Refining a minibinder against a mycobacterial Hsp90 activator homologue

The starting design is a 63-residue minibinder that lays one of its strands alongside a strand of the target and rests a helix on the adjoining surface. The target is an Activator of Hsp90 ATPase homologue 1/2-like C-terminal domain-containing protein from Mycobacteriaceae. All structures and effects on binding described here are computed estimates, presumably reasonable, but not measured.

Target sequence: MSSDRIEKTVLLNAPLDRVWRAISDSDQFGQWFGMRFDGPFVAGATVTGTLTPTTVDEAVAAEQEPYAGVSDTWEIVAVEAPRRLAFRWHPAGLEEGSELTTLVEFTLTETPDGVLLRVVESGFDALPADRRRSAFDDHSEGWGKQVQLVSRYLTSGRLP

Starting binder sequence: MDELLEKLERMDPNNPEFRVPRKDITISQFMALVRRLRKRFPGNTPIIFVDDKTDEYIFKVIR

Predicted starting complex, target first:
Amino acid sequence: MSSDRIEKTVLLNAPLDRVWRAISDSDQFGQWFGMRFDGPFVAGATVTGTLTPTTVDEAVAAEQEPYAGVSDTWEIVAVEAPRRLAFRWHPAGLEEGSELTTLVEFTLTETPDGVLLRVVESGFDALPADRRRSAFDDHSEGWGKQVQLVSRYLTSGRLP
Amino acid sequence: MDELLEKLERMDPNNPEFRVPRKDITISQFMALVRRLRKRFPGNTPIIFVDDKTDEYIFKVIR
């Protein structure tokens, strides 16, 4: 099986517009994700994110703390309200200065029981062969935690 | 589909995890399983992973 694609889905108990703001507003995204961005998510723009531990889970925040202050530049590919956010970023574990990216896509589907958030990261097959599995495994584990963080953020009552 | 719902009903409530090969279900069946998981474990959040080694959906809940 190719390791080109990670997929996680979570059913969120919040209205579509609230979920959309949590992922599309870079300040809100950063609160649960654990990053501070220097600008809004706008299609075609580049933003710089600096790791700043998540505010929604103490254990995950502690795991993020050793990396606080590390930055990455994201290329925002799409902001298609209220259903799709896409961006490119740099996989962990590659050589410093690497320009290789993977694509992350968030899609929202409204259902009678809540909003399905689907997160797909793809493009790992373009990475150097000796880095593919480790980058895939690290990101897959990370996304498993991250979809839980956004769920907690939405239930905390911290929306503007 | 009845067989999949029966397997879901037999999930261990203390370790609620259910696997199904992706090739074995449609999108419509995927949604039916998500809805049933929510009904069986009210107050929990359904979460679904894809296992890249086995090409299976892993249906779980979190608090």
């Amino acid at each position: 099986m190719s390791s080109d694609r990670i997929e996680k889905t979570v059913l969120l108990n919040a209205p579509l517009d609230r979920v959309w703001r949590a992922i599309s507003d870079s300040d809100q995204f950063g609160q649960w994700f654990g990053m501070r961005f220097d600008g809004p998510f706008v299609a075609g723009a580049t933003v710089t994110g600096t790791l700043t531990p998540t505010t929604v889970d103490e254990a995950v925040a502690a795991e993020q703390e050793p990396y606080a202050g590390v930055s990455d530049t994201w290329e925002i590919v799409a902001v298609e309200a209220p259903r799709r956010l896409a961006f490119r970023w740099h996989p962990a574990g590659l050589e410093e200065g690497s320009e290789l990216t993977t694509l992350v896509e968030f899609t929202l589907t409204e259902t009678p029981d809540g909003v399905l958030l689907r997160v797909v990261e793809s493009g790992f097959d373009a990475l150097p062969a000796d880095r593919r599995r480790s980058a895939f495994d690290d990101h897959s584990e990370g996304w498993g935690k991250q979809v839980q963080l956004v769920s907690r953020y939405l239930t905390s009552g911290r929306l503007p | 589909m009845d067989e999949l719902l029966e397997k879901l009903e037999r999930m261990d409530p203390n370790n609620p995890e259910f696997r199904v090969p992706r090739k074995d279900i449609t999108i419509s069946q995927f949604m039916a399983l998500v809805r049933r998981l929510r009904k069986r474990f009210p107050g929990n959040t359904p979460i679904i992973f894809v296992d890249d080694k086995t090409d299976e959906y892993i249906f779980k809940v979190i608090r």

In the binder's second strand, Pro46, Ile48 and Val50 form backbone hydrogen bonds with target Leu11, Thr9 and Glu7, respectively. Between them, binder Ile47 lies against target Val10, and binder Phe49 against target Lys8 and Gly144. The binder's second helix uses Met31, Val34, Arg35 and Arg38 to cover a patch made of target Leu11, Thr111, Asp113 and Leu116. From the loops, binder Arg22 forms a salt bridge with target Glu7, and binder Asp52 with target Arg133. Each trial is compared with the working design, meaning the best one so far.

Trial 1 makes the replacements I47V and D55R. The predicted grip on the target loosens. The binder adopts a different pose, in which its position 47 leaves target Val10 and meets target Arg36. Binder position 55, in the third strand, has no lasting contact before or after. The contacts do not explain why the binder moves, and the starting design is retained.

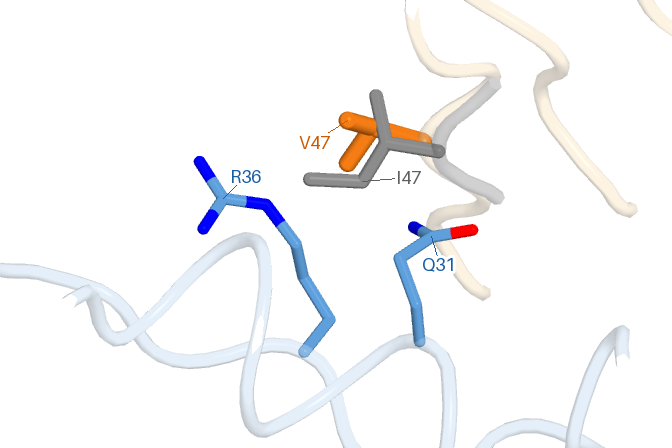
I47V near target Gln31 and Arg36, with the old binder laid onto the new pose, the old side chain in gray, the new one in orange and target residues in blue. Only one of the repeated predictions is pictured each time, with dashes for its possible hydrogen bonds; some don't hold up in repeat predictions, and the text doesn't count them.

Trial 2 combines R22K, R38H and V50N. Together they appear to impair predicted binding severely, and the variant cannot be placed reliably. Beforehand, binder Arg22 and Val50 both engage target Glu7, while binder Arg38 reaches target Leu11 and Asp113. Asparagine suits a strand less well than valine and may disturb the backbone pairing, though its effect is not isolated.

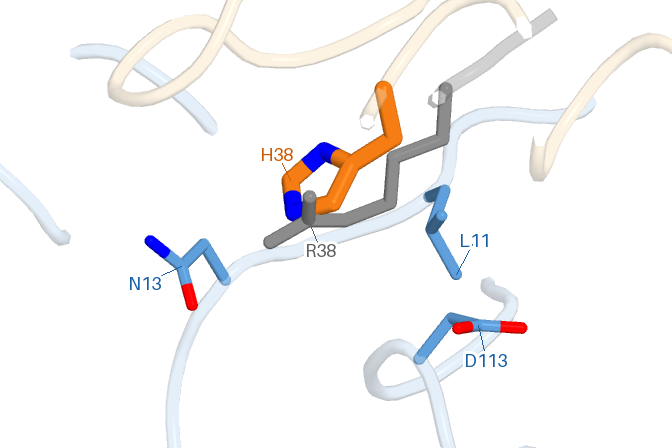
R38H beside target Leu11, Asn13 and Asp113.

Trial 3 introduces R38E, I48V and D55S. The direction of predicted binding is sharply downward, with no dependable pose. Glutamate at binder position 38 would bring a negative charge near target Asp113, and valine at 48 would offer less surface to target Thr9. Either could contribute.

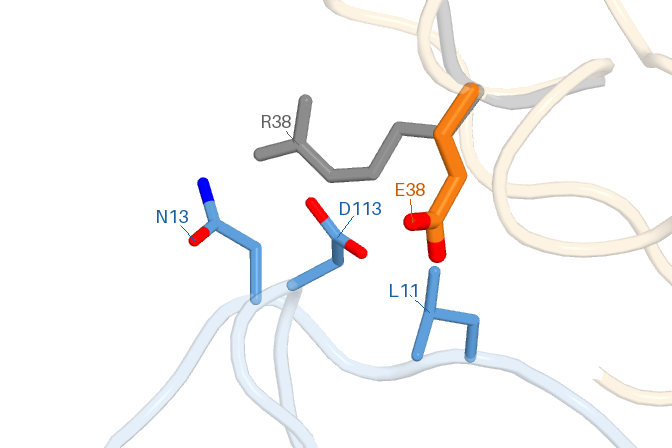
R38E laid onto the earlier pose, with target Leu11, Asn13 and Asp113.

Trial 4 pairs I48V with D52R. The modelled grip loosens greatly, leaving the binder's position uncertain. In the working design, binder Asp52 pairs with target Arg133 and leans on target Phe136. Arginine would turn that attraction into repulsion, a plausible cost alongside the shortening of binder Ile48.

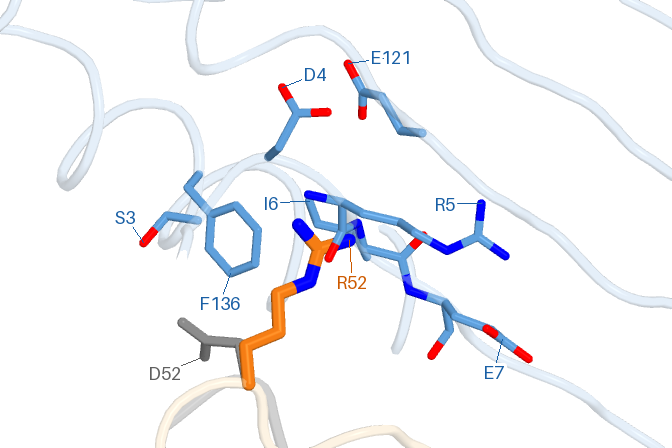
D52R laid onto the earlier pose, with target residues including Arg5, Glu7 and Phe136.

Trial 5 tests I27F and F49D. The pair appears to improve predicted binding. Binder position 27, in the second helix, makes no persistent contact with either side chain. At binder position 49, aspartate gives up the contact with target Gly144 but stays against target Lys8 and adds a salt bridge to it. Matching the lysine's charge is a likely benefit, although Phe27 may also play a part. Both replacements enter the working design.

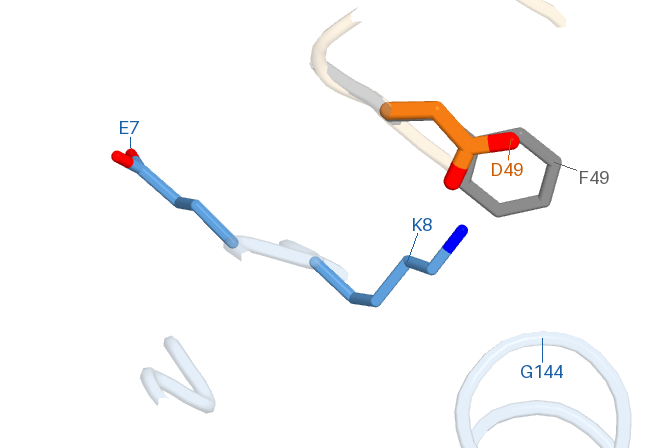
F49D beside target Glu7, Lys8 and Gly144.

Trial 6 brings together R38Y, I48R and D49M. Computed binding falls steeply, and no trustworthy pose emerges. Methionine cannot keep the salt bridge to target Lys8, arginine puts a long, charged side chain where isoleucine lay against target Thr9, and tyrosine may not reproduce the hydrogen bond from binder Arg38 to the backbone of target Asp113. These possible costs cannot be separated.

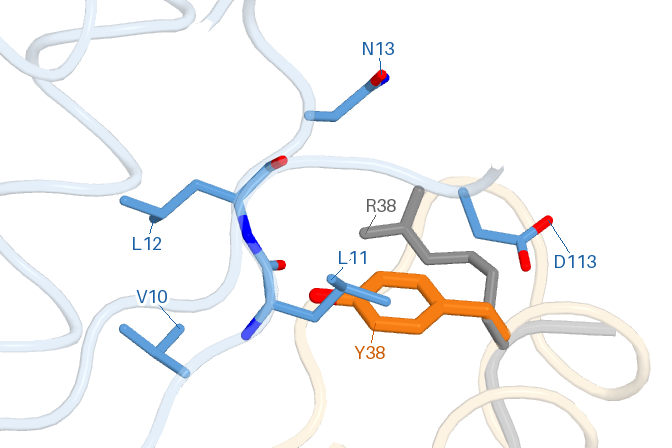
R38Y laid onto the earlier pose, with target Val10 to Asn13 and Asp113.

Trial 7 makes the replacements I48G and V50I. The predicted grip becomes far looser, and the binder finds no clear seat. Both positions ordinarily pair through their backbones with the target strand, at Thr9 and Glu7. Glycine can still form such bonds, but it removes the side chain that covered target Thr9 and makes the strand more flexible, so it is the likelier cause.

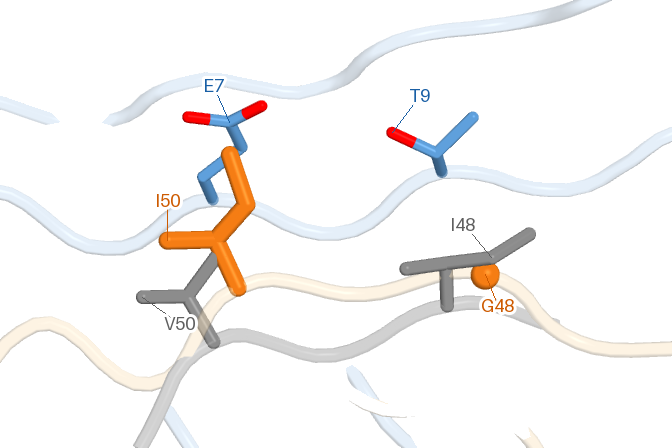
I48G and V50I laid onto the earlier pose, opposite target Glu7 and Thr9.

Trial 8 combines R38E, D49N and K53E. The set appears to impair modelled binding greatly, and its pose is unresolved. Binder Lys53 sits in a loop near the like charge of target Arg133, so glutamate might be expected to help there. Any such benefit is presumably outweighed by placing an acid near target Asp113, by removing the charge that pairs with target Lys8, or by both.

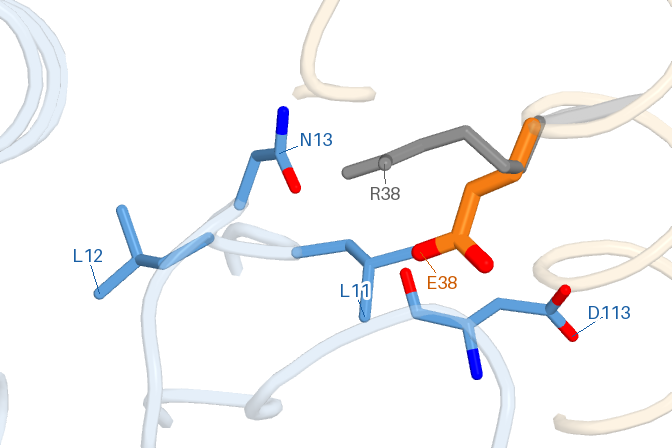
R38E laid onto the earlier pose, near target Leu11, Leu12, Asn13 and Asp113.

Trial 9 tests M31I alone. Predicted binding moves upward. In the binder's second helix, methionine rests on target Thr111 and Leu116, whereas isoleucine only grazes these and Thr109. New contacts form elsewhere, however: binder Phe27 meets target Thr109, binder Arg35 meets target Pro112, and binder Ile47 meets target Gln148. The shorter side chain may let its surroundings settle closer to the target, which is a reason to inspect the whole interface after any replacement. I31 is the only difference between the two designs, and it is carried forward.

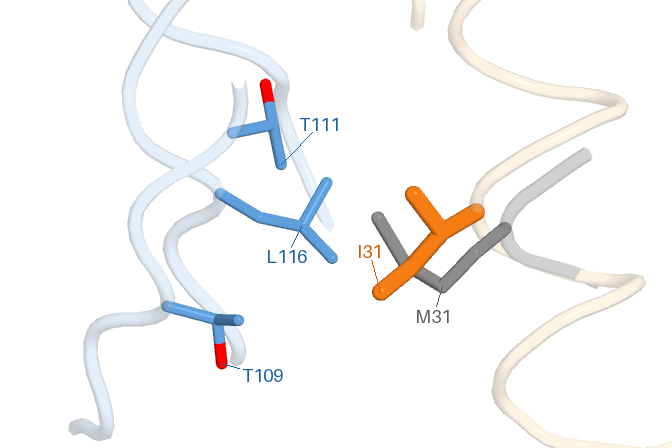
M31I among target Thr109, Thr111 and Leu116.

Trial 10 introduces I31Y, R35W and D49K. The computed grip slackens drastically, and no reliable arrangement is found. The replacements remove the salt bridges from binder Arg35 to target Asp113 and from binder Asp49 to target Lys8. The new lysine would face a like charge, and the large rings may crowd the helix against the target.

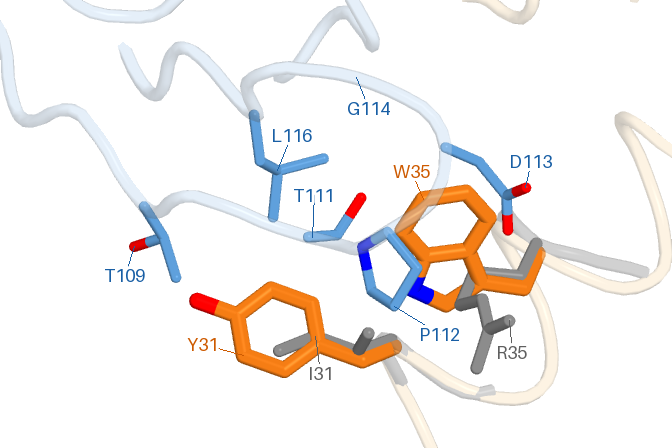
I31Y and R35W laid onto the earlier pose, with target residues including Thr111, Pro112, Asp113 and Leu116.

Trial 11 combines R35H, T45M and P46I. These appear to improve computed binding. Binder Thr45, in the second strand, only brushes the target, while the longer methionine lies against target Val10, Gln148 and Ser151. Binder Ile46 keeps the backbone hydrogen bond and packing with target Leu11, and isoleucine generally suits a strand better than proline. Binder His35 exchanges a salt bridge with target Asp113 for a hydrogen bond, and binder Arg38 now leans on that aspartate too. The gains seem to outweigh lost contacts, including binder Phe30 with target Thr9 and binder Ile62 with target Gln148. No single replacement can take the credit, and all three join the working design.

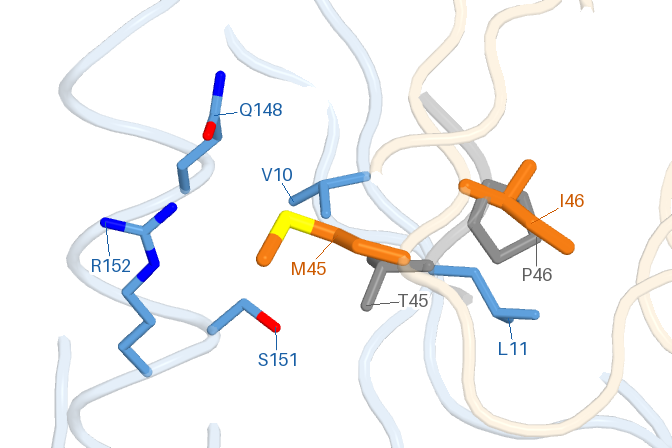
P46I and T45M with target Val10, Leu11, Gln148, Ser151 and Arg152.

Trial 12 applies I47V and D55R to this working design. Predicted binding stays about level. Binder Val47 keeps target Val10 and Val147 but no longer reaches Gln148, while binder Arg55 skims target Ser2 and binder Asp52 gains contact with target Ser3. The same pair was unfavorable in trial 1, so its effect depends on the surrounding sequence. It is not adopted.

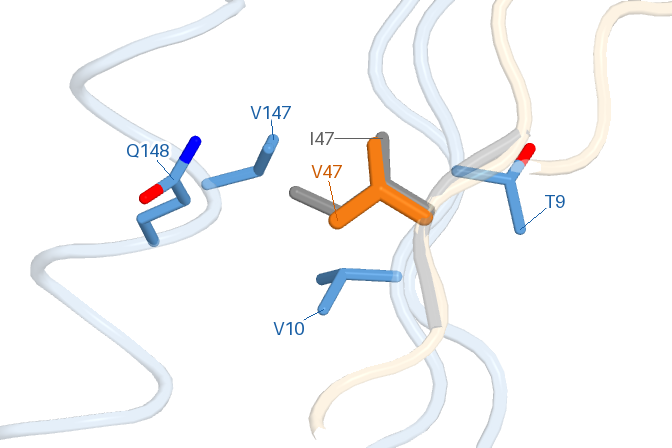
I47V with target Thr9, Val10, Val147 and Gln148.

Trial 13 tests H35K, M45E and I47Q. The modelled grip loosens greatly. Binder Lys35 touches target Asp113 without histidine's hydrogen bond. Binder Glu45 keeps target Val10 and hydrogen bonds to Ser151 but loses Gln148, and binder Gln47 retains only target Val147. Polar groups are costly to bury against valines, which suggests that this patch prefers nonpolar partners, although the change at 35 may share the blame.

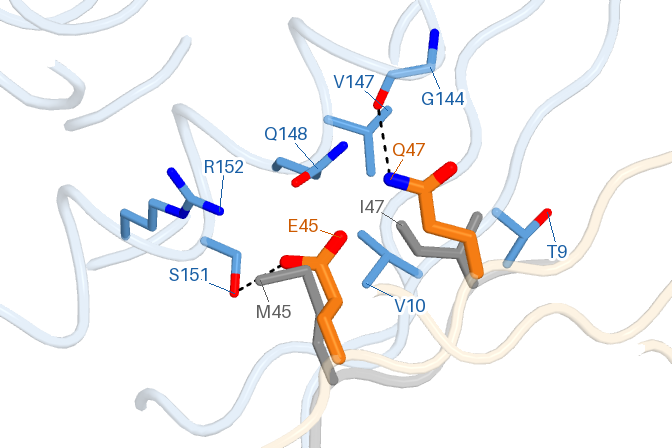
I47Q and M45E with target residues including Val10, Val147, Gln148 and Ser151.

Trial 14 makes the single replacement R38A. It appears to have essentially no effect on predicted binding. Alanine still touches target Asp113 and gives up target Leu11, so the long arginine side chain seems dispensable here. The earlier losses involving binder position 38 may therefore reflect the residues introduced, the accompanying replacements or the older background. The working design keeps Arg38.

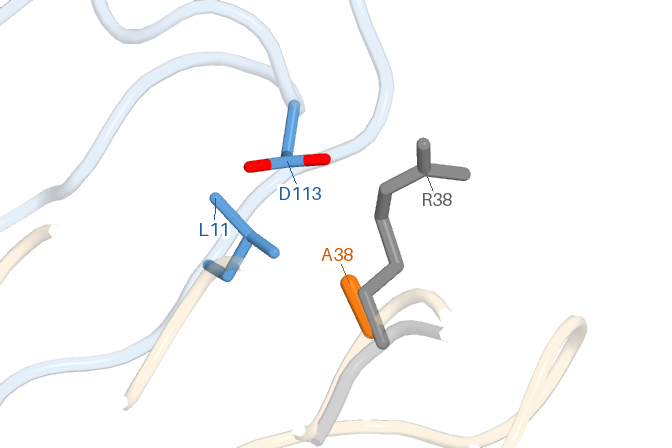
R38A beside target Leu11 and Asp113.

Trial 15 pairs M45F with D49N. The direction of computed binding is downward. Binder Phe45 keeps methionine's partners and adds target Val147, but binder Ile47 loses target Gln148. Binder Asn49 offers target Lys8 a hydrogen bond in place of a salt bridge. The ring's wider contact does not rescue the pair, perhaps because it displaces its neighbor or because the lost charge matters more.

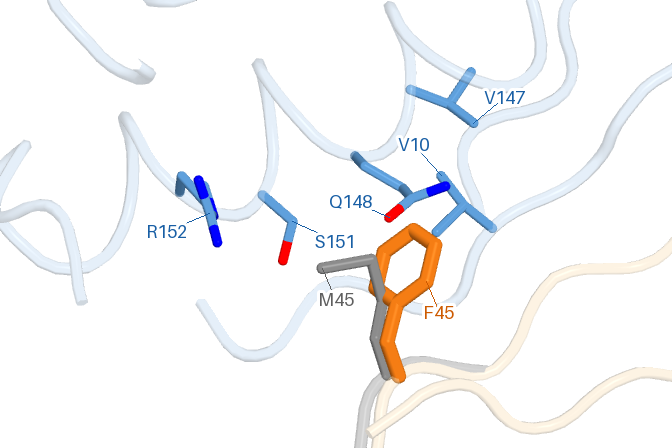
M45F with target Val10, Val147, Gln148, Ser151 and Arg152.

Trial 16 combines R22E and M45Y. The predicted grip weakens. Binder Arg22 lies near the like charge of target Arg5 but forms a salt bridge with target Glu7, and glutamate replaces that bridge with acid facing acid. Binder Tyr45 holds on to target Ser151 while losing Val10 and Gln148. Both changes plausibly contribute.

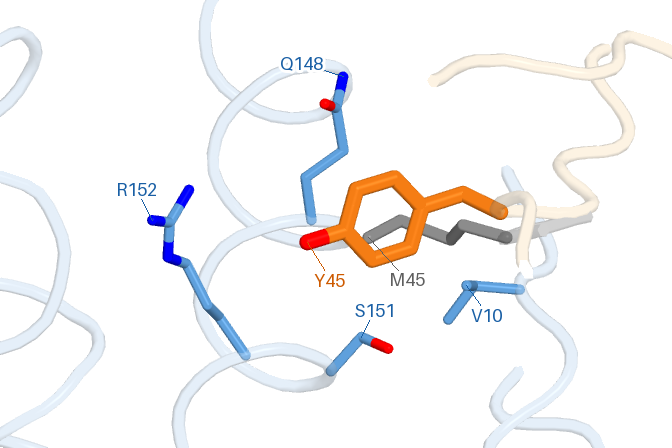
M45Y with target Val10, Gln148, Ser151 and Arg152.

Trial 17 introduces D52A and K53R. They appear to leave modelled binding about the same. Binder Ala52 loses the salt bridge to target Arg133 and the contact with Phe136, touching target Ser3 instead, while binder position 53 remains a positive charge near target Arg133. This loop's salt bridge may therefore add little, and the working design is unchanged.

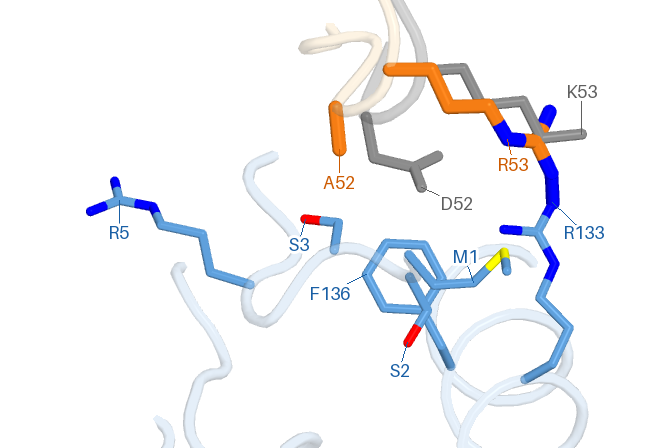
D52A and K53R with target residues including Ser3, Arg133 and Phe136.

The best design overall is the one from trial 11, carrying I27F, M31I, R35H, T45M, P46I and F49D. It is predicted to bind far better than the starting design, and its interface is modelled with confidence.

Final binder sequence: MDELLEKLERMDPNNPEFRVPRKDITFSQFIALVHRLRKRFPGNMIIIDVDDKTDEYIFKVIR

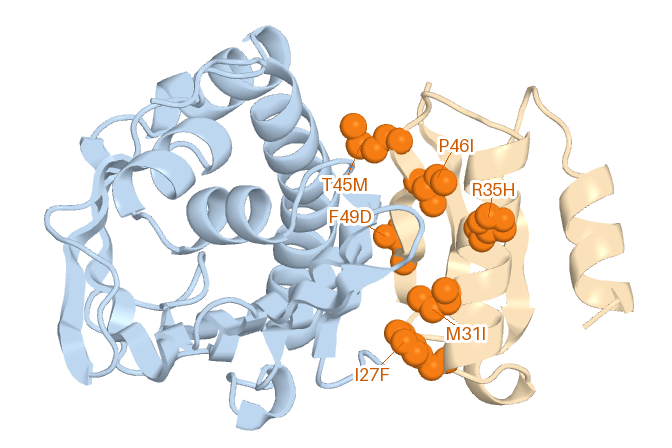
The whole final complex, with the target in pale blue, the binder in pale orange and side chains that differ from the start as orange spheres.

The predictions favor a binder built around strand pairing, with branched nonpolar residues at its positions 46, 48 and 50 opposite target Leu11, Thr9 and Glu7. Alongside these, they favor methionine at 45 and isoleucine or valine at 47 over the target patch around Val10, Val147 and Gln148. Charges are best matched, with binder Asp49 facing target Lys8 and binder Arg22 facing target Glu7. On the binder's helix, isoleucine is preferred to methionine at 31, accompanied by Phe27 on target Thr109, Val34 on target Leu11 and a hydrogen-bonding His35 at target Asp113. Binder positions 38 and 52 seem able to accept alanine.

The changes to avoid are inferred from combined replacements and are individually less certain. The predictions disfavor variants that replace binder Ile48, put polar residues at 45 and 47, place aromatic rings at 45 or bulky ones at 31 and 35, take the acid away from 49, or introduce an acid opposite target Glu7 or Asp113.